# A two-helix minibinder against an Entamoeba MD-2-related protein

The starting design is an arginine-rich minibinder of 93 residues, folded into two helices. It has no reliable placement on its target, an MD-2-related lipid-recognition domain-containing protein from Entamoeba. The target sequence may cover just one domain.

Target: MFVLFILFTTLFAANIDYSICLPEPTQTEVIFTKVDGDPWPPVIGSKFKLNMVGVLDRYCETFIARPLLKMHNGDEWTPVPLGNKDLCGTVVRCPVLPGPISIKFEMEIPNMSPPGTYKGEFTFTDGDYNITCLGFMLDMK

Starting design: HPLSRREILEMMRRLRQIRRDSMPMYRRVQRRMRRRRRRQRQRPPDSEDDAEAQRLDALADEADNELLRLAQFFYRLARRQYRRLRRQLRRMQ

Predicted starting complex, target first:
Amino acid sequence: MFVLFILFTTLFAANIDYSICLPEPTQTEVIFTKVDGDPWPPVIGSKFKLNMVGVLDRYCETFIARPLLKMHNGDEWTPVPLGNKDLCGTVVRCPVLPGPISIKFEMEIPNMSPPGTYKGEFTFTDGDYNITCLGFMLDMK
Amino acid sequence: HPLSRREILEMMRRLRQIRRDSMPMYRRVQRRMRRRRRRQRQRPPDSEDDAEAQRLDALADEADNELLRLAQFFYRLARRQYRRLRRQLRRMQ
């Protein structure tokens, strides 16, 4: 009984299973305590909300998210054209001081998005410096 | 493993739906962008609220432009993949 209720409660806002995609994972300047997607996996045609909470170890004059998303297409991975996002002024206050950081982001998932397997790397940068990189995979239905 | 006939037909059905959905989505996003520009023109100029509103509108325009690019990308991809699968299905006969 308890096991079934635990599984039921994870279907809406769920922890995202991710890796640090820097050359050396210990080079990350952010230690995340929460990385949640709502819903997870994302639902085609609906809004997707990302909530990341952690501790930043670097003074950042700028803060840009650089998505690299690829869609599995037969035997190939096809890049999806996503643009960079300047997070200053809307998501974080720049310059960002070392300490607690909260990154909340949302986007519409286009209703014509193909279902299937996607993989992505979200790199956060301060100018040319890689603050951190989150790598993930998902199956979108 | 090569795809079965059933799997190819299912994929082709999904690709048709993507193509069918892309133009209404594209038009809906374009209408949303036009409404945003109209509201911006009707706003009182040179206020503190105007500067914040301009910033928020720019972010929304960036998001909507990205949706337009994605709609075009998925439409073209779906059209190309549908044609490829149709040829593959014919070779299996």

All structures and binding effects here are computed, so they are plausible guesses and not measurements. Each step mutates the current lead and is compared with it.

## Positions across the two helices

Step 1, L59Q+L67T+L70F+Q81Y, is expected to hurt. All four mutations lie on helix 2, where two leucines become polar and two other residues become aromatic. Neither version settles on the target, so no contacts explain the loss. The starting design remains the current lead.

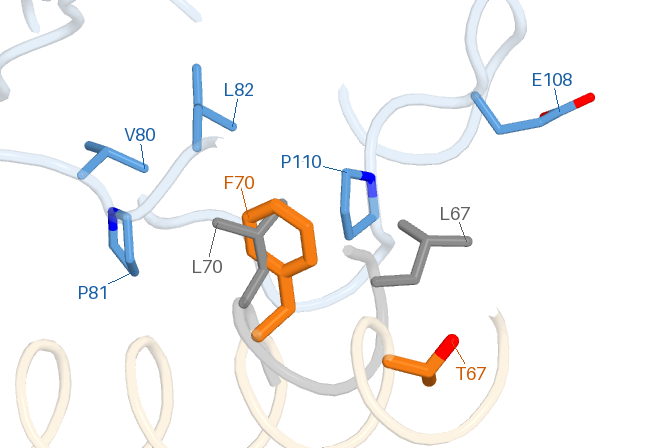
Binder L70F and L67T with target V80, P81, L82, E108 and P110, showing old side chains in gray, new ones in orange and target residues in blue. Dashes in these pictures mark polar contacts in a single prediction; the description keeps to bonds found in a majority of the models.

In step 2, D21P+R32F+L70F+F73T, the modelled interaction gets weaker. Proline at 21 could disturb helix 1, but the placement is still uncertain and none of the four mutations can be singled out. The set is dropped.

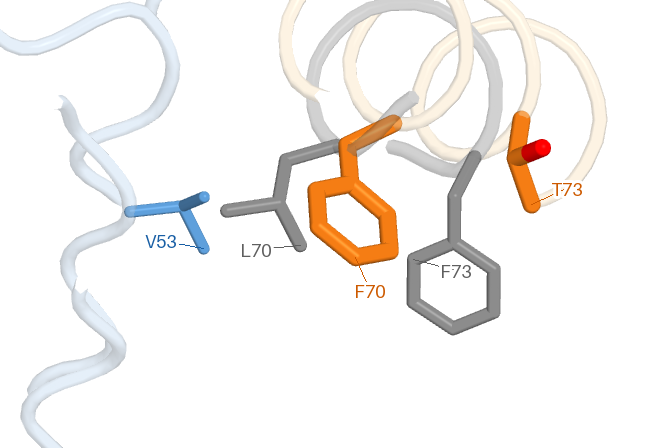
Binder L70F and F73T with target V53, the old binder laid onto the new pose.

Step 3 tries S22M, which is expected to hurt. It puts a longer, hydrophobic side chain on helix 1, with no dependable contacts to show why that fares worse. Serine stays.

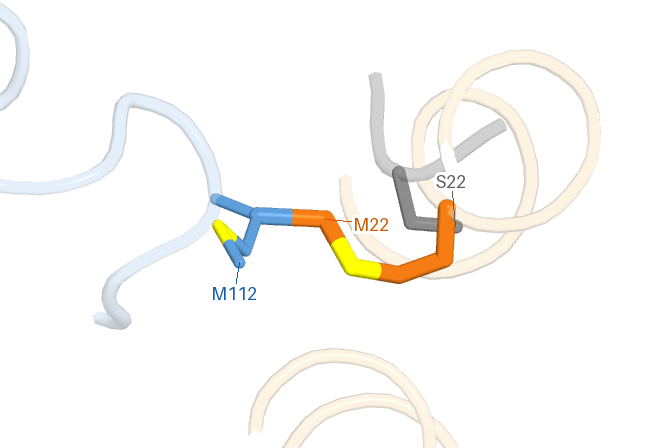
Binder S22M with target M112.

With L67A in step 4, the modelled interaction weakens. Alanine removes hydrophobic surface from helix 2, though without a settled complex the cause is unclear. The current lead is still the starting design.

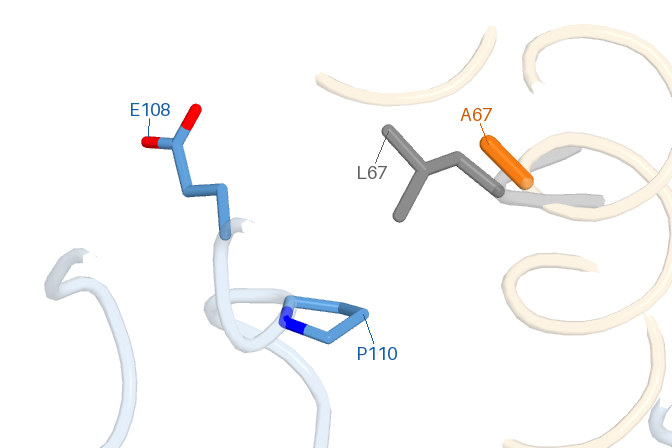
Binder L67A with target E108 and P110.

## Around binder positions 66 and 21

Step 5 makes E66D, and the modelled interaction gets much stronger. The binder now takes a well-defined position against a target loop. On helix 2, D66 rests against target L82, hydrogen-bonds to the backbone of target G83 and forms a salt bridge with target K85.

Aspartate has the same charge as glutamate and is one methylene shorter, so the gain probably comes from geometry. The shorter side chain may hold its carboxylate where it can meet both the backbone and the lysine. E66D enters the current lead.

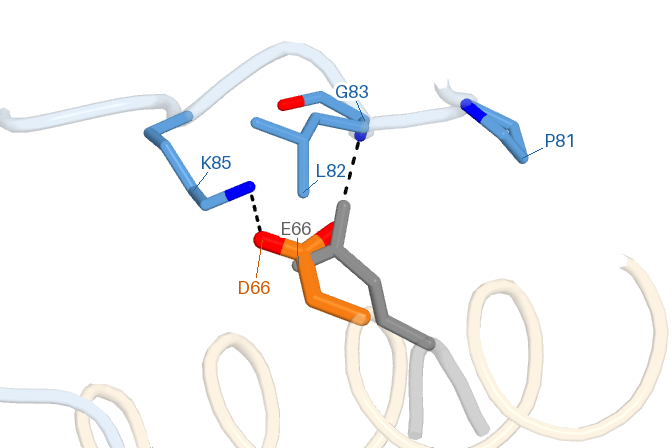
Binder E66D with target P81, L82, G83 and K85.

Step 6, R69A, leaves the modelled interaction about the same. Binder R69 holds a positive charge close to target K85. Alanine removes that pairing and touches target P81, as binder L70 now does too. The apparent repulsion seems to cost little, and R69 is retained.

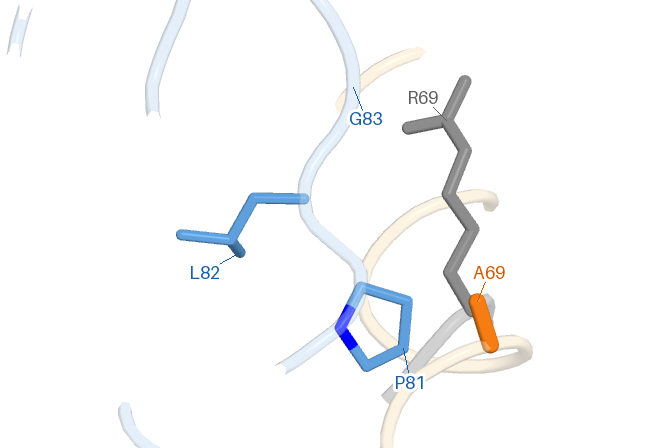
Binder R69A with target P81, L82 and G83.

D21R, in step 7, is expected to help. On helix 1, aspartate only grazes target N111 and M112. Arginine lies against both and hydrogen-bonds to the backbone of N111, probably because its long chain offers packing surface and ends in hydrogen-bond donors.

Helix 2 gains as well: binder R55 hydrogen-bonds to the backbone of target G89, and binder L70 meets target P81. D21R is carried forward.

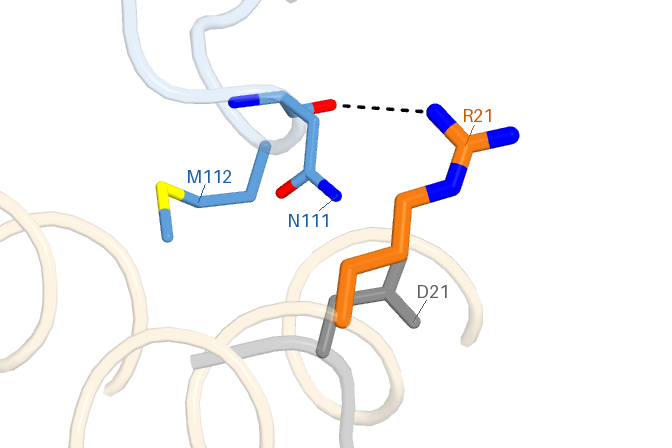
Binder D21R with target N111 and M112.

Step 8 tries Q72V, with no appreciable change in the modelled interaction. Neither side chain at this helix 2 position makes lasting contact with the target, which likely explains the indifference. Q72 stays.

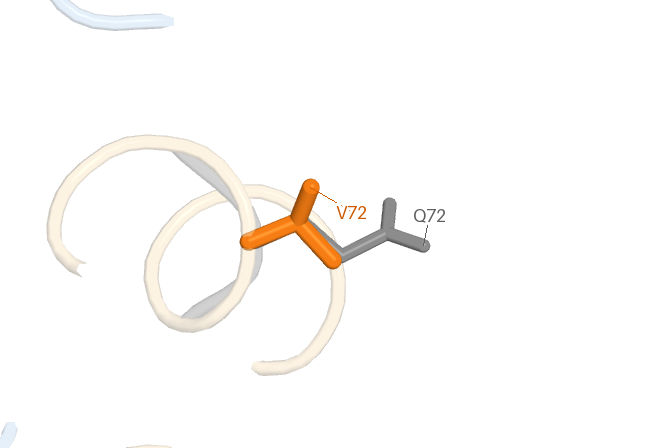
Binder Q72V, with no target residue close enough to draw.

Step 9, R21P+R32V+L59I+D66N, is expected to hurt badly. The binder loses its defined placement. In the current lead, R21 engages target N111 and M112, R32 forms a salt bridge with target E108, L59 rests on target T90, and D66 holds the target loop from L82 to K85.

Proline cannot donate arginine's hydrogen bond, valine and asparagine cannot form salt bridges, and isoleucine reshapes a hydrophobic contact. Any of these could contribute, and the step does not separate them. All four are discarded.

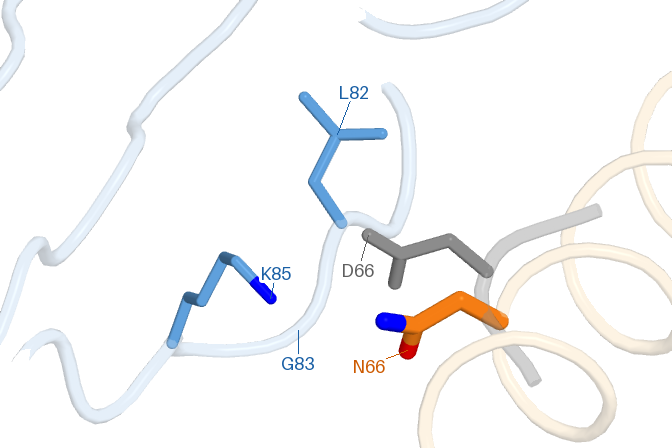
Binder D66N with target L82, G83 and K85.

## The early turns of helix 2

After E62S in step 10, the modelled interaction is essentially unchanged. Binder E62 lies against target K85, whereas serine only brushes target N84 and K85. Unlike the nearby acid at 66, this one appears dispensable. The current lead keeps E62.

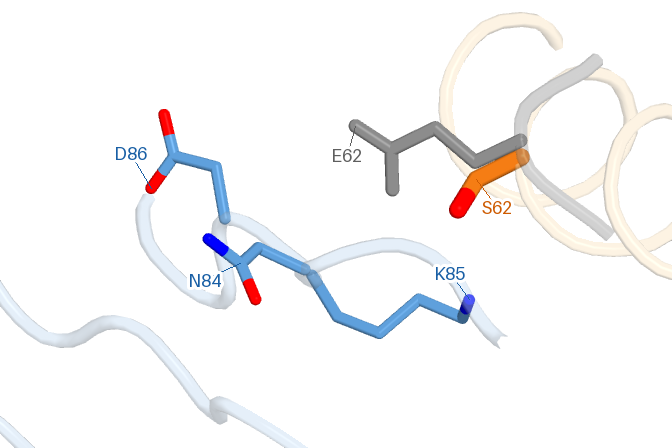
Binder E62S with target N84, K85 and D86.

Step 11 introduces A63M, and the modelled interaction gets stronger. Alanine makes no consistent contact, but methionine reaches target K85 and two strand residues, target F105 and M107. Its flexible, nonpolar chain plausibly fills space between the aromatic ring, the target methionine and the hydrocarbon part of the lysine.

Binder L56 also gains contact with target T90, and binder L59 with target K85. A63M joins the current lead.

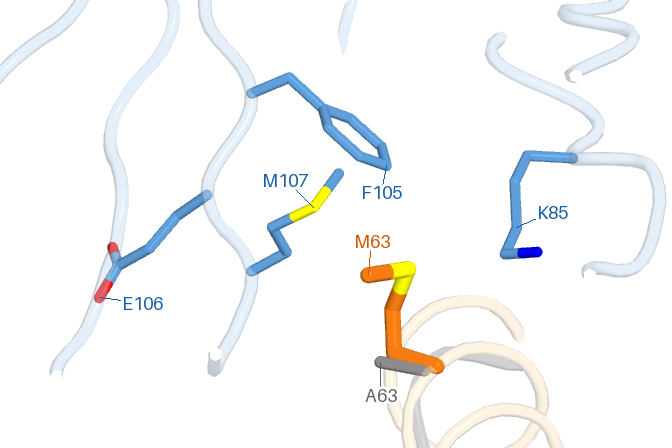
Binder A63M with target K85, F105, E106 and M107.

S47T, in step 12, is expected neither to help nor to hurt. The position lies at the start of helix 2, and neither serine nor threonine engages the target there. The mutation is not kept.

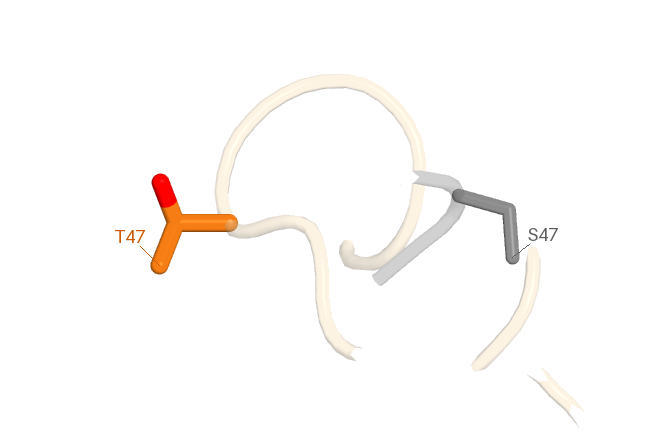
Binder S47T, the old binder laid onto the new pose, with no target residue close enough to draw.

In step 13, L59F makes little difference to the modelled interaction. Leucine touches target K85 and T90. Phenylalanine keeps T90 and trades K85 for target L87 and V91. The exchange seems roughly even, suggesting room for either hydrophobic shape. L59 stays.

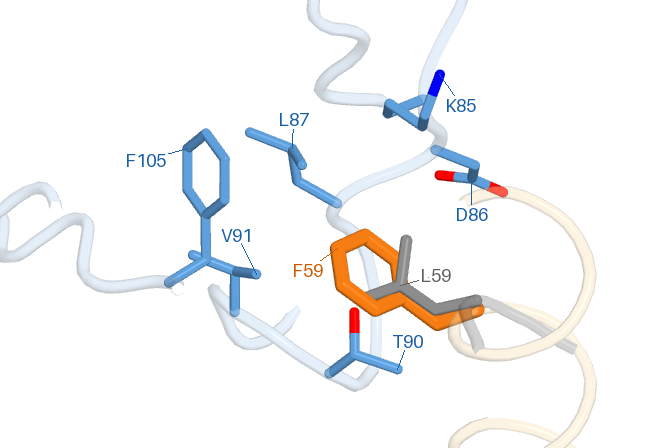
Binder L59F with target K85, D86, L87, T90, V91 and F105.

## Along the length of both helices

Step 14, R14M+L67I+Q81N+R90A, is expected to help. On helix 1, R14 has no stable partner, while M14 settles against target P115, whose nonpolar ring suits methionine. On helix 2, I67 keeps leucine's contacts with target E108 and P110, and N81 keeps glutamine's hydrogen bond to target N73. Binder position 90 has no persistent contact in either form.

Elsewhere, binder M25 gains contact with target N111, and binder L59 with target F105. The added packing may account for the improvement, but no single mutation can be credited. All four pass into the current lead.

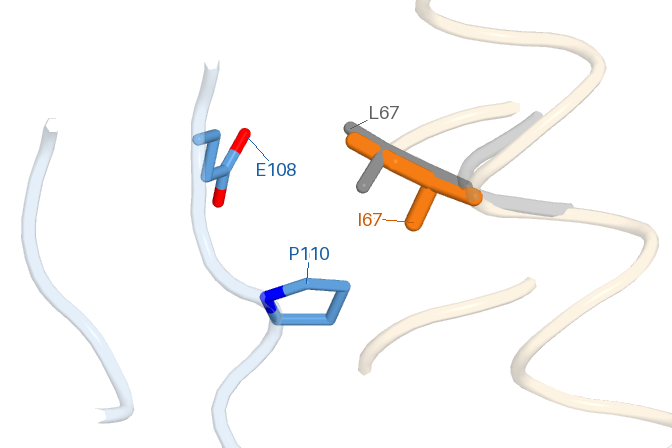
Binder L67I with target E108 and P110.

The modelled interaction holds level with Q40A in step 15. Neither glutamine nor alanine at this late position in helix 1 keeps hold of the target, so there is presumably little to gain or lose. Q40 is retained.

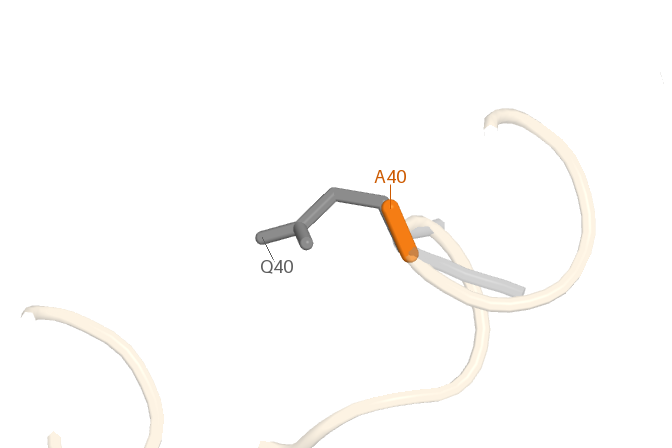
Binder Q40A, with no target residue close enough to draw.

Step 16, R69I, is expected to make no real difference. Isoleucine removes the positive charge beside target K85 and rests on target P81. Meanwhile, binder L70 loses target P110 and binder F73 loses target T78. These changes may offset each other, but alanine was also neutral here, so the position may simply be tolerant. R69 stays.

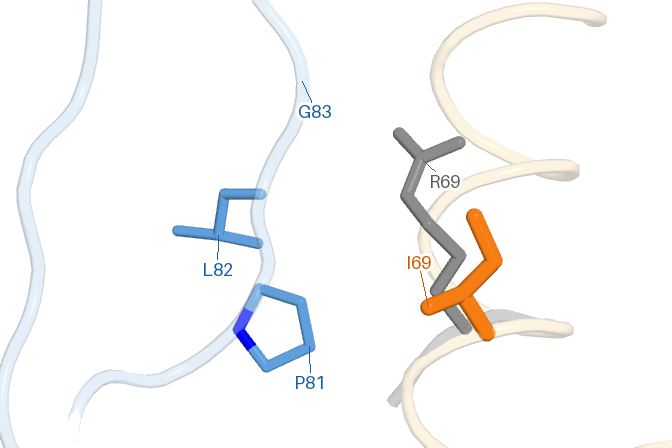
Binder R69I with target P81, L82 and G83.

## The whole interface

The best design is the lead from step 14, carrying R14M+D21R+A63M+E66D+L67I+Q81N+R90A. Its modelled interaction is much stronger than that of the starting design, and its interface is predicted with confidence.

Final design: HPLSRREILEMMRMLRQIRRRSMPMYRRVQRRMRRRRRRQRQRPPDSEDDAEAQRLDALADEMDNDILRLAQFFYRLARRNYRRLRRQLARMQ

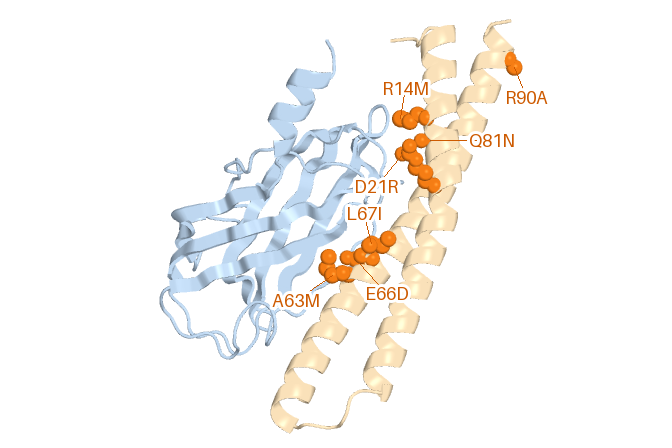
The final complex, with the target in pale blue, the binder in pale orange and side chains that differ from the start as orange spheres.

The predictions favor three side chains most clearly, each supported by a single mutation. Binder position 66 needs a short acid, aspartate, facing the target G83 backbone and K85. Position 21 favors arginine, which reaches the target N111 backbone and lies along M112. Position 63 favors a long, flexible hydrophobic residue, methionine, against target F105 and M107.

Nonpolar contacts surround these, though their individual value is less certain. Binder M14, I18, M25 and F74 cover the target loop from P110 to P115, with I67 against target E108 and P110. Binder L70 and F73 lie along the target stretch from T78 to L82. Binder L56 and L59 meet target T90, and phenylalanine serves about equally at 59. Salt bridging from binder R32 to target E108 and a hydrogen bond from binder N81 to target N73 add polar support.

The substitutions tried at binder positions 40, 47, 62, 69 and 72 offer no predicted gain. The predictions argue against returning to glutamate at 66, aspartate at 21 or alanine at 63. S22M and L67A also look unfavorable, although both were tried only before the binder had a defined placement. Above all, they warn against stripping the charged side chains at 21, 32 and 66 together, as happens in the set of mutations that costs the binder its modelled position on the target.